Swapping side chains in a minibinder for an invasion associated locus B protein

The target is an invasion associated locus B family protein from Alphaproteobacteria.

Target sequence: MKMRFNYAIRFVFTISMAPIIFSEPAVSRERIFVESVDGWETNKTIRENDPSPCQITHSYLDMTDDGSENSIGITRLAGQIIFMISYEKWNWPEGESFKSDLVIADEPIDPTPIWIGKEKVIYCRIPNREITKLSLGRIVIVRFPEGDADFDVSGVKNAIAAMDDCNRLSASK

Starting minibinder sequence: MEDLVNRYVDTHMMIYLQYKFGGISDEEFEEDVQELKESLKDYPELARRFAKKLAKKLAKEAAK

Backbone model:
Amino acid sequence: MKMRFNYAIRFVFTISMAPIIFSEPAVSRERIFVESVDGWETNKTIRENDPSPCQITHSYLDMTDDGSENSIGITRLAGQIIFMISYEKWNWPEGESFKSDLVIADEPIDPTPIWIGKEKVIYCRIPNREITKLSLGRIVIVRFPEGDADFDVSGVKNAIAAMDDCNRLSASK
Amino acid sequence: MEDLVNRYVDTHMMIYLQYKFGGISDEEFEEDVQELKESLKDYPELARRFAKKLAKKLAKEAAK
Repeated sequence: MKMRFNYAIRFVFTISMAPIIFSEPAVSRERIFVESVDGWETNKTIRENDPSPCQITHSYLDMTDDGSENSIGITRLAGQIIFMISYEKWNWPEGESFKSDLVIADEPIDPTPIWIGKEKVIYCRIPNREITKLSLGRIVIVRFPEGDADFDVSGVKNAIAAMDDCNRLSASK
Repeated sequence: MEDLVNRYVDTHMMIYLQYKFGGISDEEFEEDVQELKESLKDYPELARRFAKKLAKKLAKEAAK
């Protein structure tokens, strides 16, 4: 995968080289592994007052991009699918949003998503009327101004079902 | 808790901005916001923090 973005270039020279940020001081201690389905991991975040504590992730090394790790995350929040992409070399400024198309099954979803970035992650919502497209795609494309980026979402249909089961079981009080 | 509150606020702002710029209809906006409100129904502390931070974000957006 090749990615270009204007805002991240100016941060590459300062801090993004430090592997300490990647050491995740709290992430693994507050999440428990539930299961793997079709290449996706379901994990549950241990947190008070979380209506939907379960998420699925799919991580892989992008050998065309010097082996950098890509991670795709999906969670359900407020009945919405939140689609998240993480890339090892990103450093997005907080508090800013942007519009870029998300292409699923060869069609951009409608409306064009609003993305929010923070550190190594960007995320958007997928409207309910577009969710079934996600089950059909193997590759999704994000159209950044500097060029398209492809992401492998193979197996996501069954993984979403596993995530929803995890959330349902967690909601029993 | 603060990270979870921020995710709910960000989701609402995504819906609001799409509505404000004409990408979704009045009906879609009301449905998506109602789903968000319904999901917080049994979580009063999360709902309170969400409402407070959302009001600040919406006021800031309106001032632009």

All structures and binding outcomes here come from computation, and none has been measured.

What does the swap R7L do in the binder's first helix, where R7 only grazes the target's T75 and L77? Computed binding goes up, and this candidate becomes the parent sequence for further swaps. The binder shifts, and L7 settles against the target's L77 and I82, a nonpolar patch that probably suits leucine better than charged arginine.

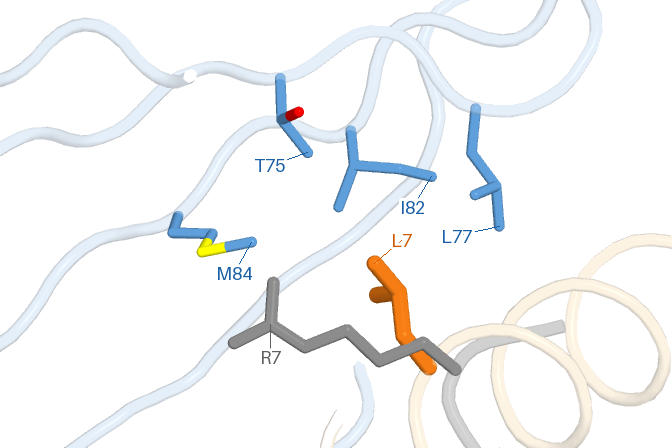
R7L is shown with the old side chain in gray, the new one in orange, and target residues T75, L77, I82 and M84 in blue. These views use one predicted model apiece and draw its polar contacts as dashes; the description keeps to bonds found in a majority of the models.

How does M14F fare, given that this first-helix methionine rests against the target's I116, Y123, C124 and R125? It underperforms in silico, so M14 stays. The ring keeps those neighbors and adds I114 and W115, but a flexible chain may fit here more comfortably.

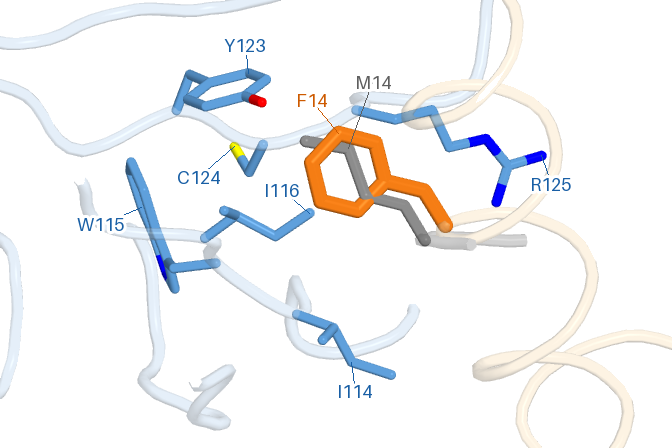
M14F is shown with target residues I114 to I116 and Y123 to R125.

One turn along, Q18 touches the target's I114 and hydrogen-bonds to its R125 and T112 backbone, so what follows from Q18I? Predicted binding is weaker, and the swap is dropped. Isoleucine meets the target's P111 and I114 but cannot form side-chain hydrogen bonds, the likely cost.

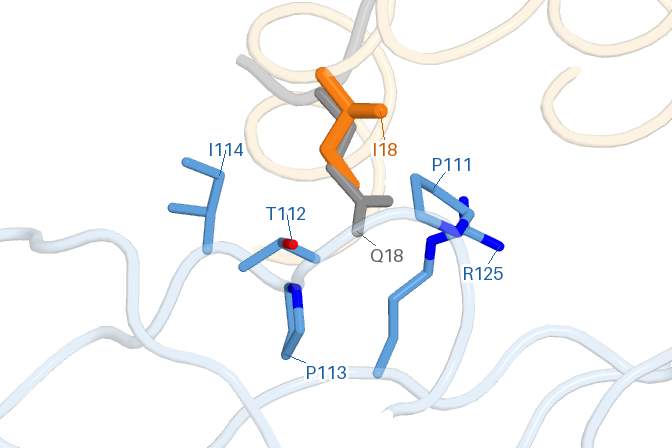
Q18I appears beside target residues P111 to I114 and R125.

Does E2D matter, at a first-helix position with no lasting target contact? Computed binding is about level, and the parent sequence keeps E2. Aspartate carries the same charge and likewise finds no steady partner.

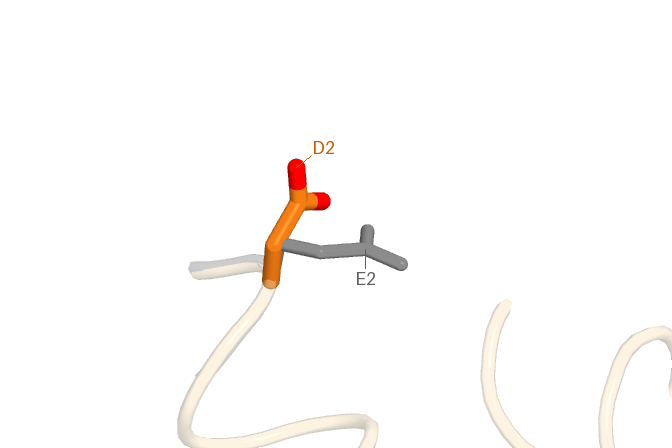
E2D is shown with no target residue near enough to draw.

What about F21D/K57R, where F21 in the first helix brushes the target's K99 and I114, and K57 in the third has no regular contact? The candidate outperforms in silico and becomes the parent sequence. D21 forms a salt bridge with the target's K99, while R57 only skims its G95. The charge pair is a plausible explanation, but neither swap is tested alone.

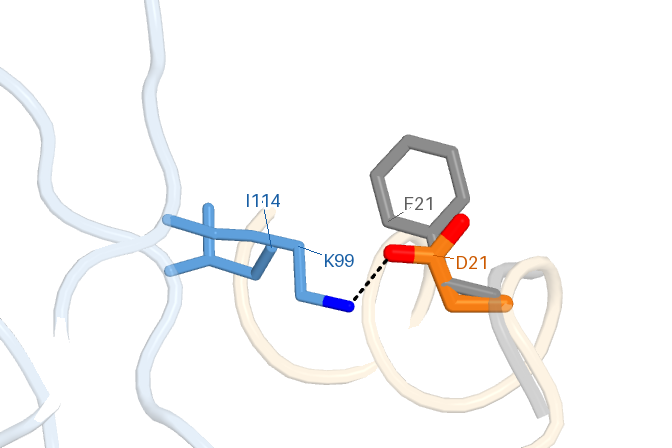
F21D is drawn with target residues K99 and I114.

What happens with I15Q, at a first-helix isoleucine lying against the target's R125? Predicted binding is much weaker, so I15 remains. The binder shifts, glutamine hardly reaches R125, and the binder's M14 loses contact with that arginine too. Isoleucine probably offers a better surface for the arginine's hydrocarbon stem.

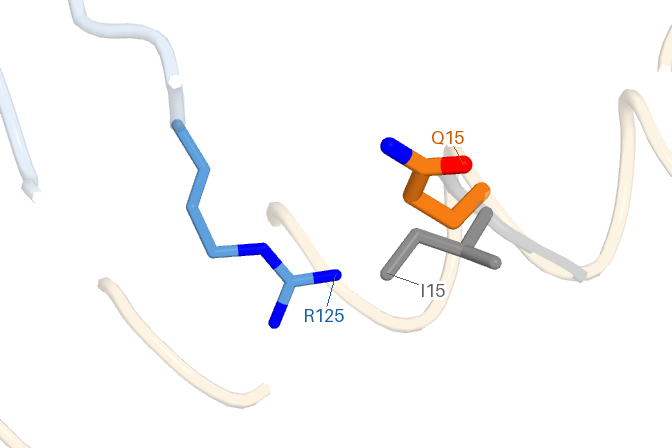
I15Q is shown by the target's R125, with the old binder laid onto the new pose.

In the loop after the first helix, G23 makes faint contact with the target's P111, so what does G23D bring? Computed binding goes up, and the swap joins the parent sequence. D23 forms a salt bridge with the target's K99, suggesting that this lysine welcomes another acid alongside the binder's D21.

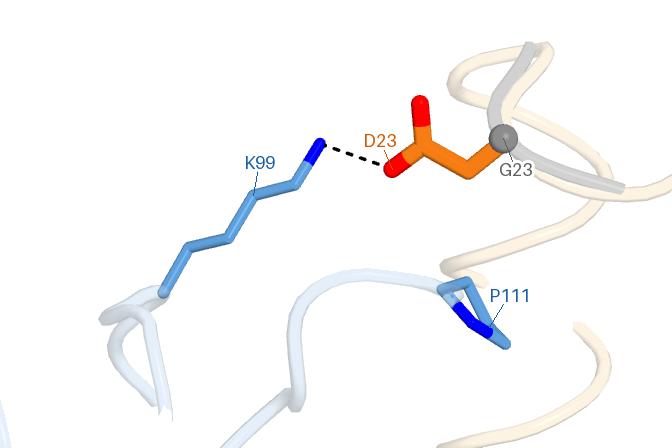
G23D appears with target residues K99 and P111.

How does D32K play out in the second helix, where D32 forms salt bridges with the target's R125 and R129? This candidate underperforms by a wide margin in silico and is set aside. Both bridges vanish, and lysine merely brushes the target's Q80. A positive charge beside these arginines probably turns attraction into repulsion.

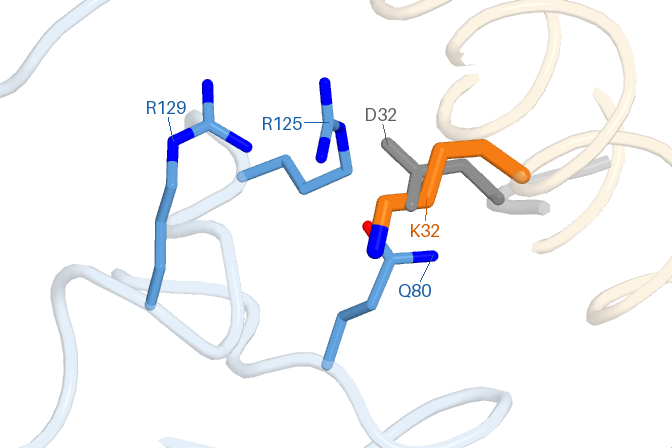
D32K is shown with target residues Q80, R125 and R129.

What comes of L4A/T11N in the first helix, where L4 contacts the target's D50, and T11 its L77, Q80 and I82? Computed binding goes down, and neither swap is kept. A4 only grazes the target's R47, while N11 meets its L77 and R125 and hydrogen-bonds to Q80. Lost nonpolar contact may outweigh the new bond, though either swap could be responsible.

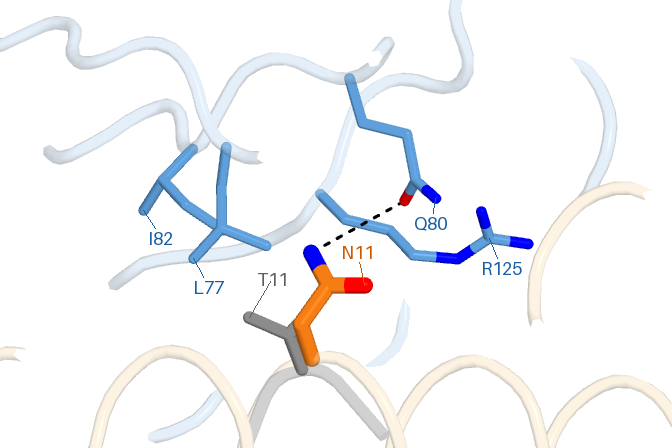
T11N is drawn with target residues L77, Q80, I82 and R125.

Does Q18I behave differently in the current parent sequence, where Q18 touches the target's P111 and I114 and still bonds to T112 and R125? Predicted binding is again weaker, and Q18 stays. Isoleucine retains only P111, which supports the idea that glutamine's hydrogen bonds matter.

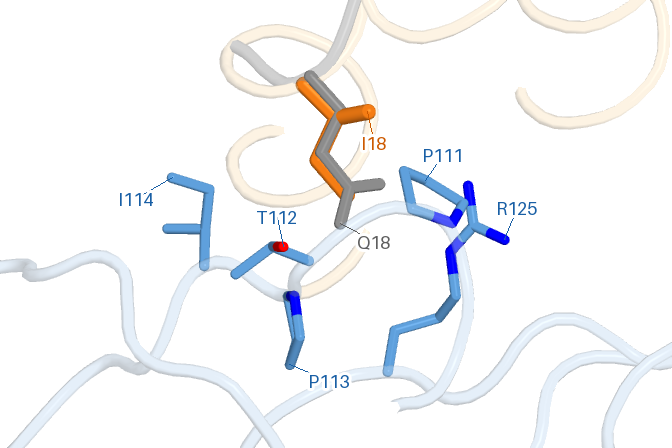
Q18I is shown among target residues P111 to I114 and R125.

What is the effect of D3E, at a first-helix aspartate loosely touching the target's loop from I20 to E24? Computed binding hardly moves, so D3 is retained. E3 forms a salt bridge with the target's R29, while the binder's M1 loses its backbone hydrogen bond to the target's E24. The gain and loss may cancel.

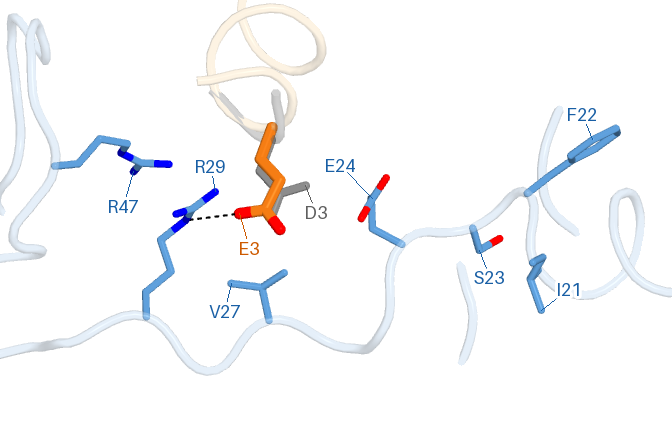
D3E appears with target residues including I21 to E24 and R29.

How does M14W compare with a methionine that now contacts the target's I114, I116 and Y123 to R125? Computed binding goes down sharply, and the swap is discarded. Tryptophan keeps those neighbors, reaches the target's F13 and M17, and hydrogen-bonds to its I114 backbone. However, the binder shifts, and its L7 leaves the target's I82 and Y123. The large ring seems to fit only at the expense of packing elsewhere.

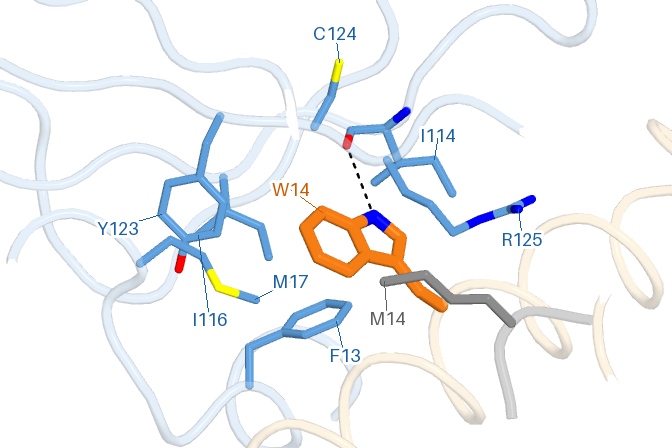
M14W is shown with target residues F13, M17, I114, I116 and Y123 to R125.

What does L17S change, where the first-helix leucine leans on the target's I114? The candidate underperforms in silico, leaving L17 in place. Serine has no steady contact and the binder moves, so it is probably too small and polar to cover I114.

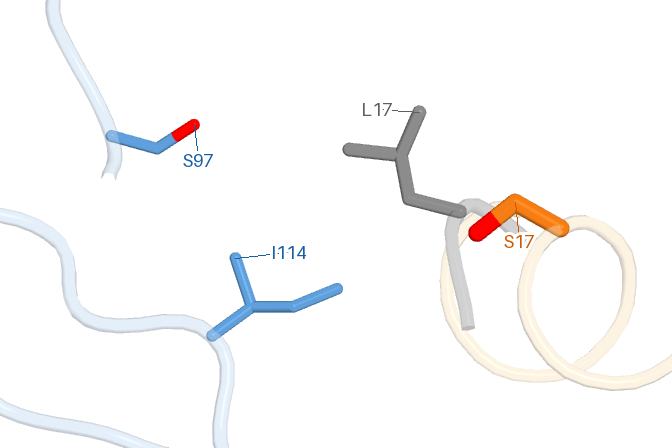
L17S is drawn with target residues S97 and I114.

And M14Q, at the methionine lying across the target's I114, I116 and Y123 to R125? Predicted binding is weaker, so the parent sequence stands. Glutamine hydrogen-bonds to the target backbone at I114 and Y123 and touches I114, I116 and C124, but loses R125. Taken with the aromatic swaps, this suggests that the site prefers a side chain both slender and nonpolar.

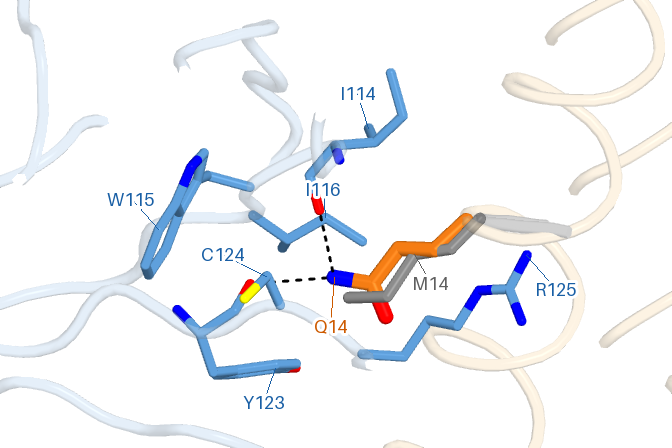
M14Q appears with target residues I114 to I116 and Y123 to R125.

Does M1S make a difference at the binder's tip, where M1 has a backbone hydrogen bond to the target's E24? Predicted binding is essentially unchanged, and M1 stays. Serine gives up that bond and only skims the target's R47, so the bond probably contributes little.

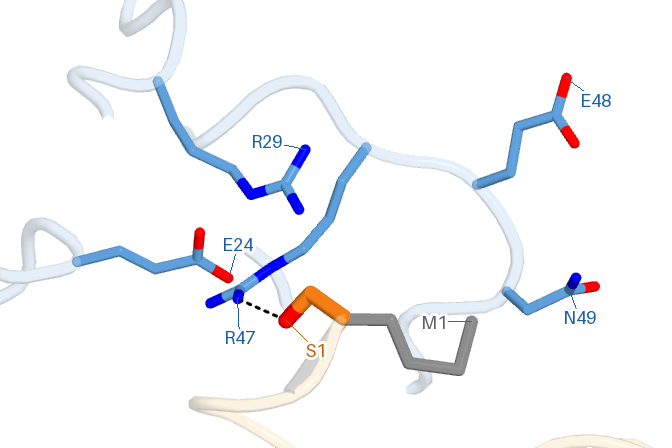
M1S is shown with target residues E24, R29 and R47 to N49.

What about Q18Y, replacing the glutamine that contacts the target's P111 and I114 and bonds to T112 and R125? It underperforms heavily in silico and is not kept. Tyrosine lies against the target's P111, P113, I114 and R125 and bonds to the I114 backbone, but the original hydrogen bonds disappear. So does the bridge from the binder's D32 to the target's R129. As with isoleucine, other contacts apparently cannot replace glutamine's particular bonds.

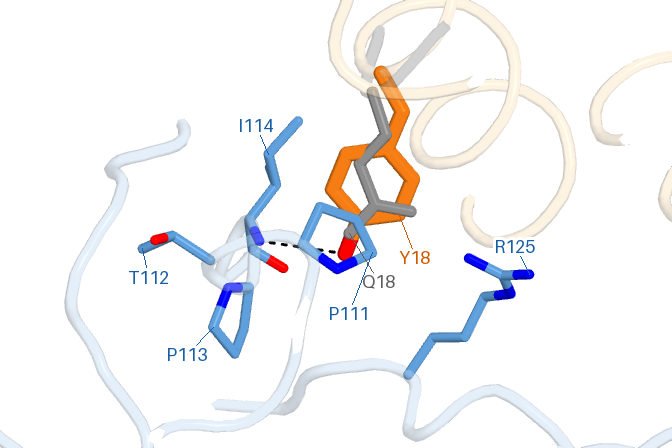
Q18Y is drawn with target residues P111 to I114 and R125.

The best design overall carries R7L/F21D/G23D/K57R. Its predicted binding is much stronger than that of the starting sequence, and its interface is modelled with confidence.

Final sequence: MEDLVNLYVDTHMMIYLQYKDGDISDEEFEEDVQELKESLKDYPELARRFAKKLAKRLAKEAAK

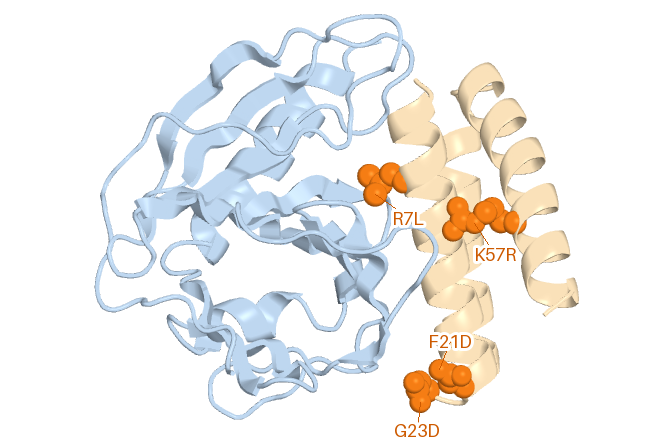
The final complex is shown with the target in pale blue, the binder in pale orange, and the side chains from R7L/F21D/G23D/K57R as orange spheres.

Against this target, the predictions favor a first helix with a largely nonpolar face: leucine at position 7 for the target's L77 and I82, methionine at 14 for the surface around I116 and Y123, isoleucine at 15 for R125, and leucine at 17 for I114. They also favor keeping the binder's L4 and T11, which were tested only together. Around that face, they favor glutamine at 18 to bond with the target's T112 backbone and R125, aspartate at 32 for its R125 and R129, and aspartate at 23, probably also 21, for its K99.

The swaps tried at binder positions 1 to 3 make little computed difference. The choices to avoid are aromatic rings at 14 or 18, polar replacements at 14, 15 or 17, isoleucine at 18, and positive charge at 7 or 32. Extra contacts alone are a poor guide, since several candidates gain them while predicted binding weakens.